# Minibinder mutations against a Glycomyces thioredoxin

The target is a thiol-disulfide isomerase or thioredoxin from Glycomyces.

Target sequence: MRRAAAASIAALSLAALTACAEDAPEAGDGAGDPTWSVACAAGGTPIDGVGELELDCLGDGAPAAVGTDGKPLLVVLWATWCGPCQEEAPEIQAFYEAHGDQVGVLGVDTADSREAARWFAEDFALTYPSVSDPDEAIRIGLGIPALPGIAFVDADGTVAELVVEPGATTESLTATAESAFGLELP

Starting binder: MKMVRFKAKVVFLDDGELRTETIEFEMPEDEVSWRRVVERAKEIVRELFRGSRIEFEYVRVEVIN

Computed backbone of the complex, before any changes:
């Protein structure tokens, strides 16, 4: 009977630790309060022209190494204030929904406010990760003159194609990825 | 009701002349979305320049405390 009282005290201690976890930001709380929180996976292979680079994940704020991870990657430069980027976002999302298992997508929120970008990602229901690049390190490293811009990066970090013309569609992205990566994307 | 404050830089043509306005406004937190914040900023500029033909070039928004 003396051992049953010790178990009750341990349960109260776990409840106190749970109370500390409840201070974590949630939807409806905190400054800016977007619910969009897509985490970034660390990329192990640097991108040619960019090199070793770590940026904050747009979704959860954690540091993320920019690079590929065992498959080809579309690196999509965007900003909330960029009109053509706004038009392309649904097309990139549809590409990611159809082909994300074979070709990754990393958005790069360029020269932008993190809070505005997270609300944008929420409004457009984006499910691919993005990094925050306020200093335009990726744009400059890739030699992209203006937004929008999409780099087609092989798994080994080689930039196989750059698309800097606005007006990308899911169909054009698919065709370019097939050509650049030697893939069949049904 | 929790209010969120915004600062918006609005770049537009006012009867063909390029102008920039920086405005501040608030919205209830439960009404905030990127689209709604941008439209509210555009509405404020249209009100300030009532009687002019306004063509928006871009709107850049940020949260302020």
């Amino acid at each position: 009977m003396r051992r049953a009282a010790a178990a009750s005290i341990a349960a109260l201690s776990l409840a106190a630790l749970t109370a500390c976890a409840e201070d974590a930001p949630e939807a409806g709380d905190g400054a800016g309060d977007p619910t969009w929180s897509v985490a970034c996976a660390a990329g192990g292979t640097p991108i040619d022209g960019v090199g070793e680079l770590e940026l904050d994940c747009l979704g959860d704020g954690a540091p993320a190494a920019v690079g590929t991870d065992g498959k080809p990657l579309l690196v999509v430069l965007w900003a909330t204030w960029c009109g053509p980027c706004q038009e392309e976002a649904p097309e990139i999302q549809a590409f990611y929904e159809a082909h994300g298992d074979q070709v990754g997508v990393l958005g790069v929120d360029t020269a932008d406010s993190r809070e505005a970008a997270r609300w944008f990602a929420e409004d457009f229901a984006l499910t691919y990760p993005s990094v925050s690049d306020p200093d335009e390190a990726i744009r400059i490293g890739l030699g992209i003159p203006a937004l929008p811009g999409i780099a087609f990066v092989d798994a080994d970090g080689t930039v196989a194609e750059l698309v800097v013309e606005p007006g990308a569609t899911t169909e054009s992205l698919t065709a370019t990825a097939e050509s650049a990566f030697g893939l069949e994307l049904p | 009701m929790k209010m969120v404050r915004f600062k918006a830089k609005v770049v537009f043509l006012d009867d063909g002349e390029l102008r920039t306005e920086t405005i501040e406004f608030e919205m209830p937190e439960d009404e905030v979305s990127w689209r709604r914040v941008v439209e509210r900023a555009k509405e404020i500029v249209r009100e300030l320049f009532r009687g002019s033909r306004i063509e928006f070039e871009y709107v850049r928004v940020e949260v302020i405390n």

None of these binders has been made or tested, so every structure and outcome is a prediction.

## Step 1: K to T at position 2, F to R at 6, W to L at 34

How do these mutations compare with the starting binder, our first reference?

Result: A large predicted loss, with no reliable placement on the target. In the reference, binder F6 and W34 both lie against target W119, and W34 also reaches target T80, Q86, F120 and F124. Shrinking one ring to leucine and replacing the other with a charge probably suits this aromatic patch poorly.

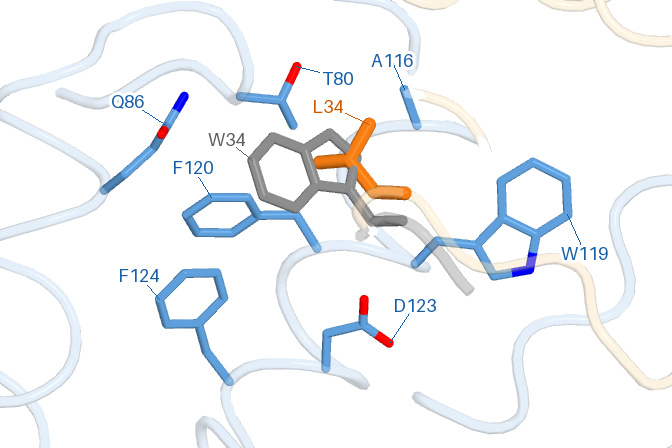
W to L at position 34 near target W119, F120 and F124, with the old side chain gray, the new orange and target residues blue. Only one of the repeated predictions is pictured each time, with dashes for its possible hydrogen bonds; only those that persist from model to model count as bonds in the text.

## Step 2: K to H at position 2, S to Q at 33, V to W at 63

What follows from changing two loop residues and the third strand?

Result: The predicted loss is large, and the pose is uncertain. Binder K2 and S33 only graze the target, whereas V63 rests on target E115 and W119. Tryptophan may crowd that spot, though its effect is not isolated.

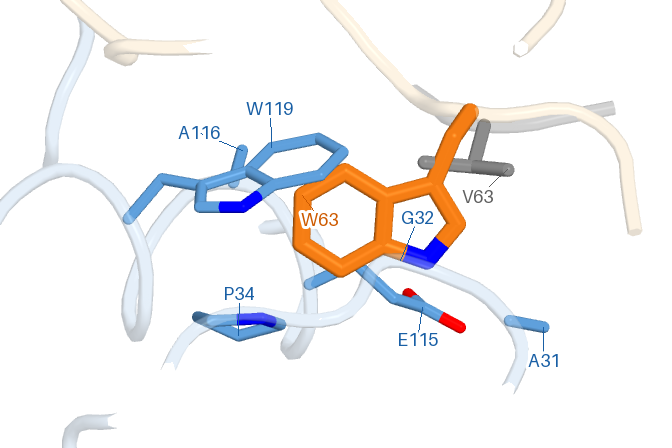
V to W at position 63, beside target E115 and W119.

## Step 3: V to L at position 32, W to N at 34, Y to F at 58

How do two conservative swaps fare alongside a polar helix residue?

Result: They give a large predicted loss and no dependable pose. Binder V32 originally meets target W119, while binder Y58 brushes target W81. Losing the broad W34 ring is the likeliest cause.

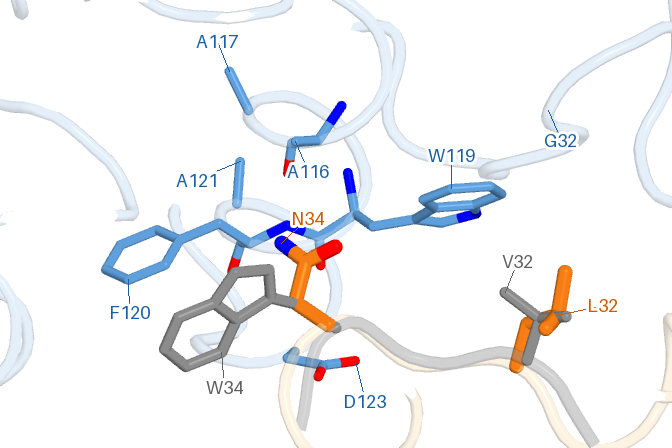
W to N at position 34 and V to L at 32, near target W119 and F120.

## Step 4: R to K at position 60

Does the choice of positive residue on the third strand matter?

Result: A predicted gain makes this the new reference. Like arginine, lysine lies against target W81 and hydrogen-bonds to the target A111 backbone. The binder shifts, bringing its R35 against target F124, which may explain the benefit.

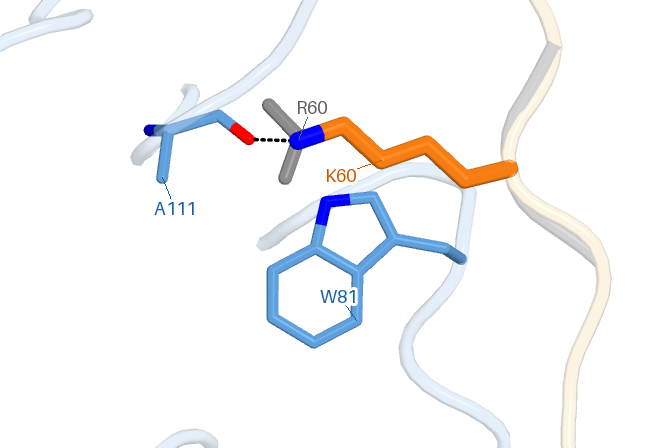
R to K at position 60, with target W81 and A111.

## Step 5: K to R at position 2, F to L at 6

What do two mutations near the binder's N-terminus do?

Result: The predicted gain is large, and both are carried forward. Position 2 has no lasting target contact before or after, and leucine takes over phenylalanine's contact with target W119. It may fit better, but the contacts do not explain the gain.

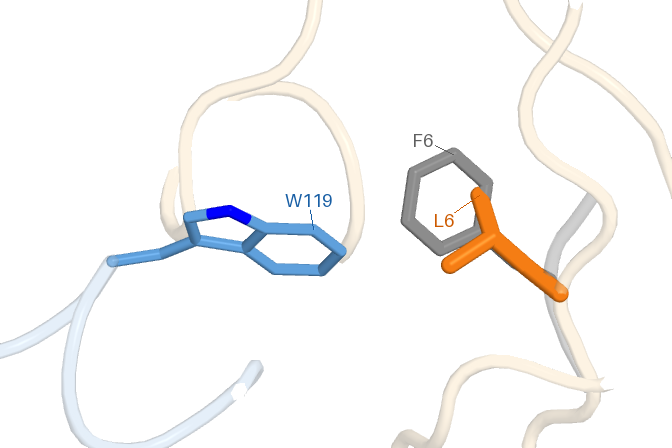
F to L at position 6, beside target W119.

## Step 6: W to Y at position 34, K to N at 60

What happens with a smaller ring and a shorter, neutral side chain?

Result: A large predicted loss leaves the binder's placement unresolved. Tyrosine may cover too little of the target's aromatic patch, and asparagine lacks the long chain that binder K60 lays against target W81. Either could be responsible.

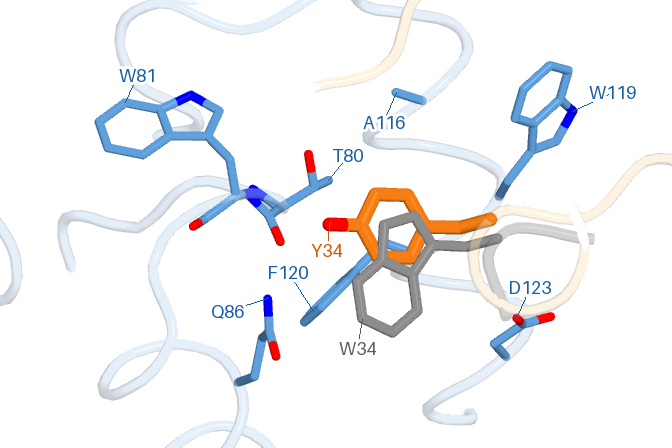
W to Y at position 34, near target Q86, W119 and F120.

## Step 7: R to L at position 35

How does leucine fare at this helix position?

Result: It causes a large predicted loss. In the current reference, binder R35 lies against target D123, forms a salt bridge with it and hydrogen-bonds to its backbone. Leucine retains only a separate bond from the binder's own backbone, suggesting that the side-chain interactions matter.

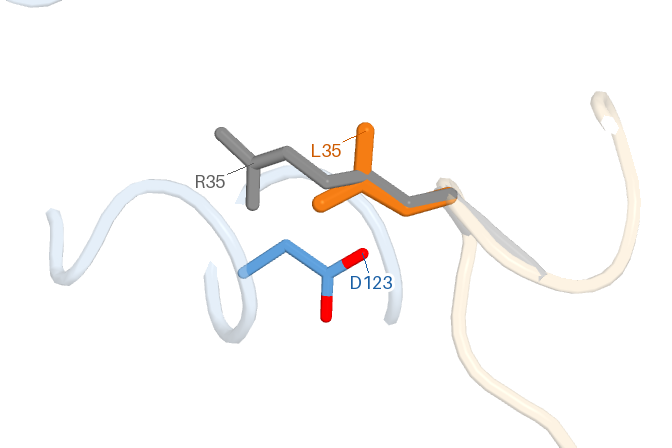
R to L at position 35, beside target D123.

## Step 8: W to T at position 34, R to T at 35, V to F at 63

What comes of two helix threonines and a strand phenylalanine?

Result: A large predicted loss, without a trustworthy pose. Threonine is probably too short to replace either binder W34 on the aromatic patch or binder R35 at target D123. Phenylalanine's share cannot be separated.

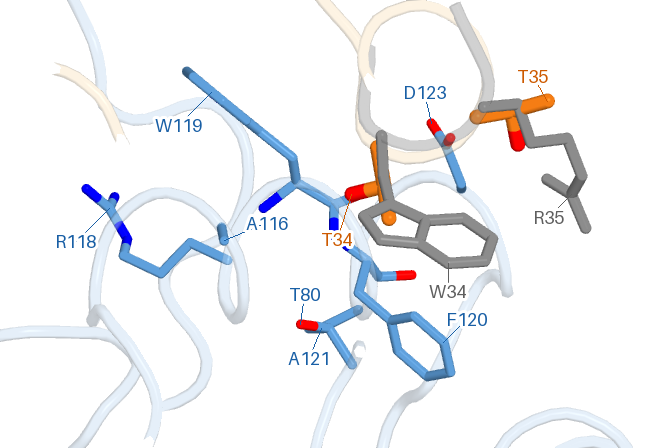
W to T at position 34 and R to T at 35, near target W119, F120 and D123.

## Step 9: Y to I at position 58, V to F at 63

What if the third strand loses one ring and acquires another?

Result: The pair brings a large predicted loss and an uncertain placement. Binder Y58 rests on target W81 in the reference. Removing that ring could hurt, as could added bulk beside target E115 and W119.

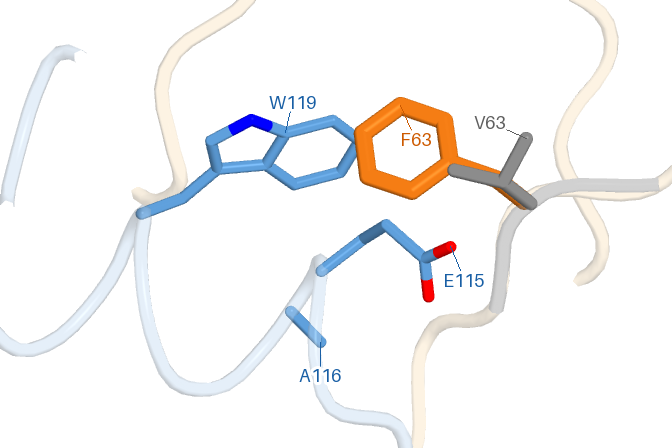
V to F at position 63, near target E115, A116 and W119.

## Step 10: R to W at position 35

How does a large aromatic side chain compare with arginine?

Result: The predicted loss is large. In a shifted pose, tryptophan touches target D123 and F124 and keeps the binder's backbone bond to D123. That packing apparently cannot replace arginine's salt bridge and additional hydrogen bond.

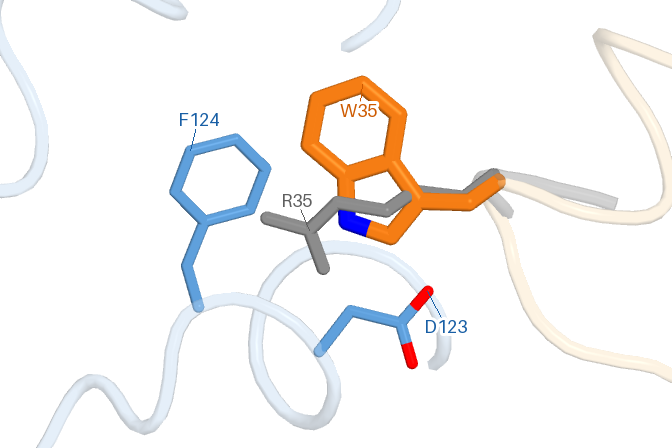
R to W at position 35, with target D123 and F124.

## Step 11: T to V at position 22, V to K at 63, I to V at 64

What do a new charge and two valines contribute?

Result: A predicted gain, and all three enter the reference. Binder K63 keeps valine's contacts with target E115 and W119, adding a salt bridge to target D33 and a hydrogen bond to the target A31 backbone. The pose shifts, and binder R2 and V4 also meet A31. Positions 22 and 64 still make no steady contact, so lysine is the likeliest contributor, though untested alone.

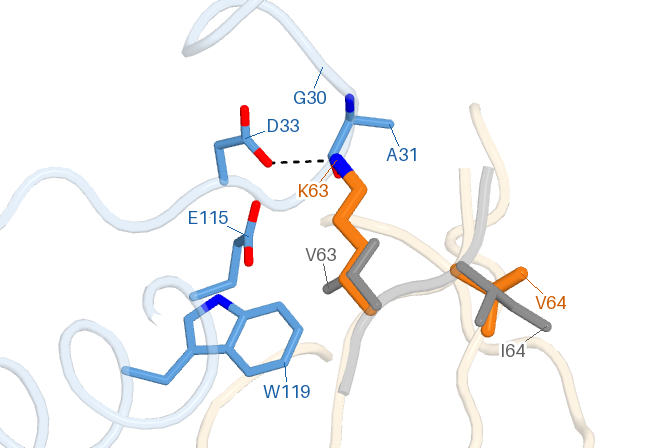
V to K at position 63 and I to V at 64, with target A31, D33, E115 and W119.

## Step 12: V to F at position 32, W to I at 34

What if the aromatic ring sits in the loop instead of the helix?

Result: A large predicted loss follows, with no convincing pose. Binder V32 and W34 both contact target W119 in the reference. Phenylalanine may crowd it, while isoleucine probably leaves much of the patch uncovered.

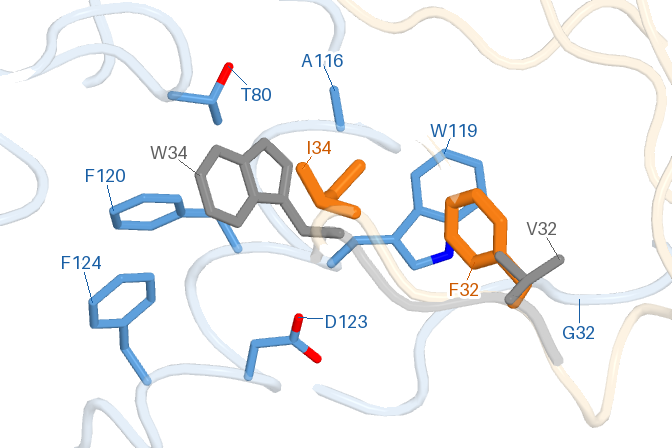
W to I at position 34 and V to F at 32, near target W119, F120 and F124.

## Step 13: R to F at position 2, V to E at 32

How do the binder's loops respond to altered charges?

Result: The outcome is a large predicted loss, and the new contacts cannot be assigned. Binder R2 previously touches target A31, and binder V32 target W119. A carboxylate against that ring is a plausible cost, although either mutation could contribute.

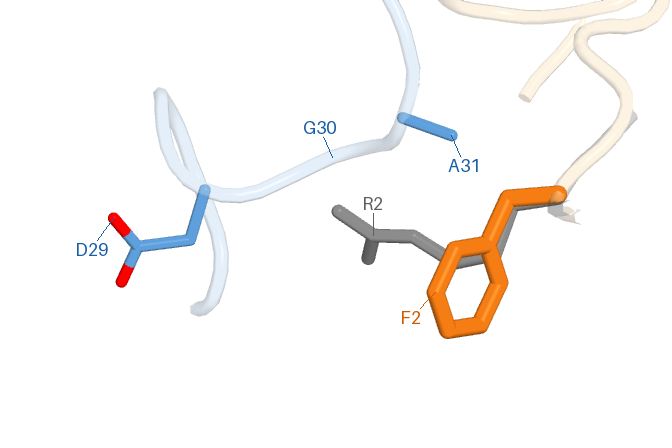
R to F at position 2, near target D29, G30 and A31.

## Step 14: R to K at position 2, L to I at 6, R to E at 35

What do two conservative swaps and a charge reversal yield?

Result: They yield a large predicted loss and no settled pose. Glutamate probably repels target D123, arginine's former partner. The other mutations may also disturb packing on target A31 and W119.

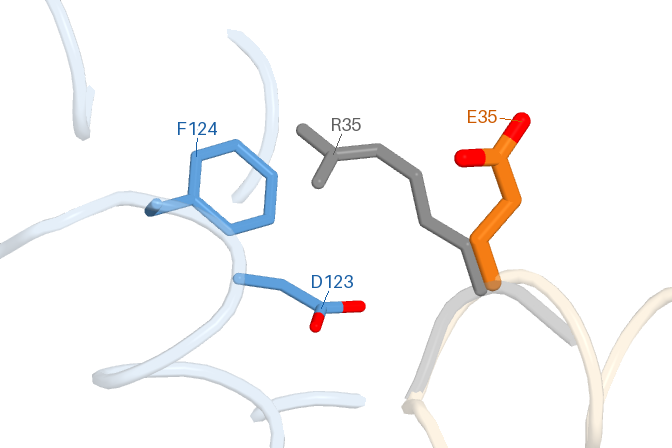
R to E at position 35, near target D123 and F124.

## Step 15: R to H at position 35

How does histidine compare here?

Result: Predicted binding is about unchanged, and the reference keeps R35. Histidine gives up the salt bridge but hydrogen-bonds to target D123 through both backbone and side chain, and touches target F124. Leucine and tryptophan make no such side-chain bond, which may explain the difference.

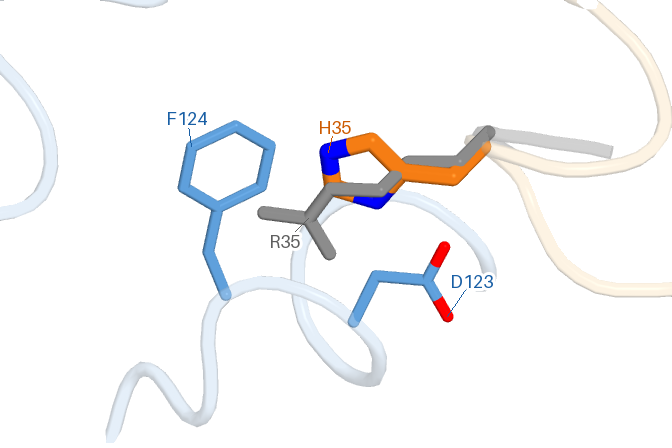
R to H at position 35, with target D123 and F124.

## Step 16: V to T at position 61

Does exchanging a methyl for a hydroxyl matter?

Result: It brings a large predicted loss, with no reliable placement. Binder V61 only skims target S113 and A116, so contacts do not explain this. The strand may need a nonpolar residue here.

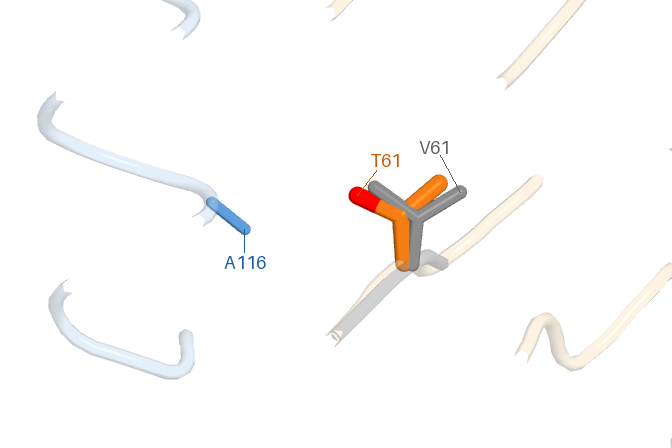
V to T at position 61, beside target A116.

## What the target wants from a binder

The best design is the reference from step 11, a large predicted gain over the start. It carries R2, L6, V22, K60, K63 and V64.

Final binder: MRMVRLKAKVVFLDDGELRTEVIEFEMPEDEVSWRRVVERAKEIVRELFRGSRIEFEYVKVEKVN

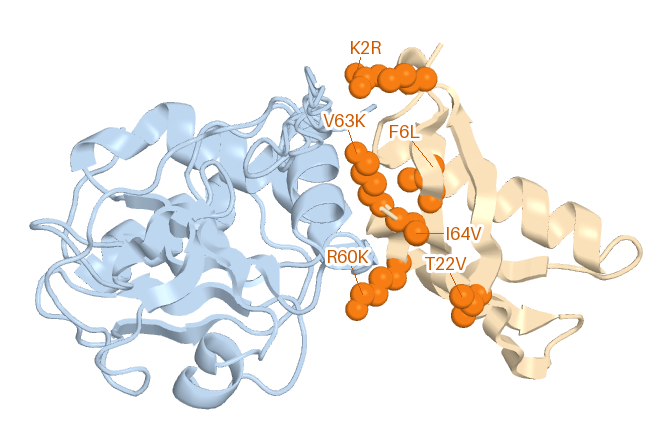
The final complex, with the target pale blue, the binder pale orange and side chains that differ from the start as orange spheres.

The predictions favor binder W34 across target W119, F120 and F124, with modest hydrophobic residues at binder positions 6 and 32 against W119. They favor arginine or histidine at position 35, bonding to target D123. On the third strand, the best design places Y58 and K60 against target W81, while its K63 reaches target A31 and D33.

They disfavor leucine or tryptophan at position 35 and threonine at 61. Every variant that replaces W34, puts a ring at 63, or adds glutamate at 32 or 35 also shows a large predicted loss, although those mutations always appear alongside others.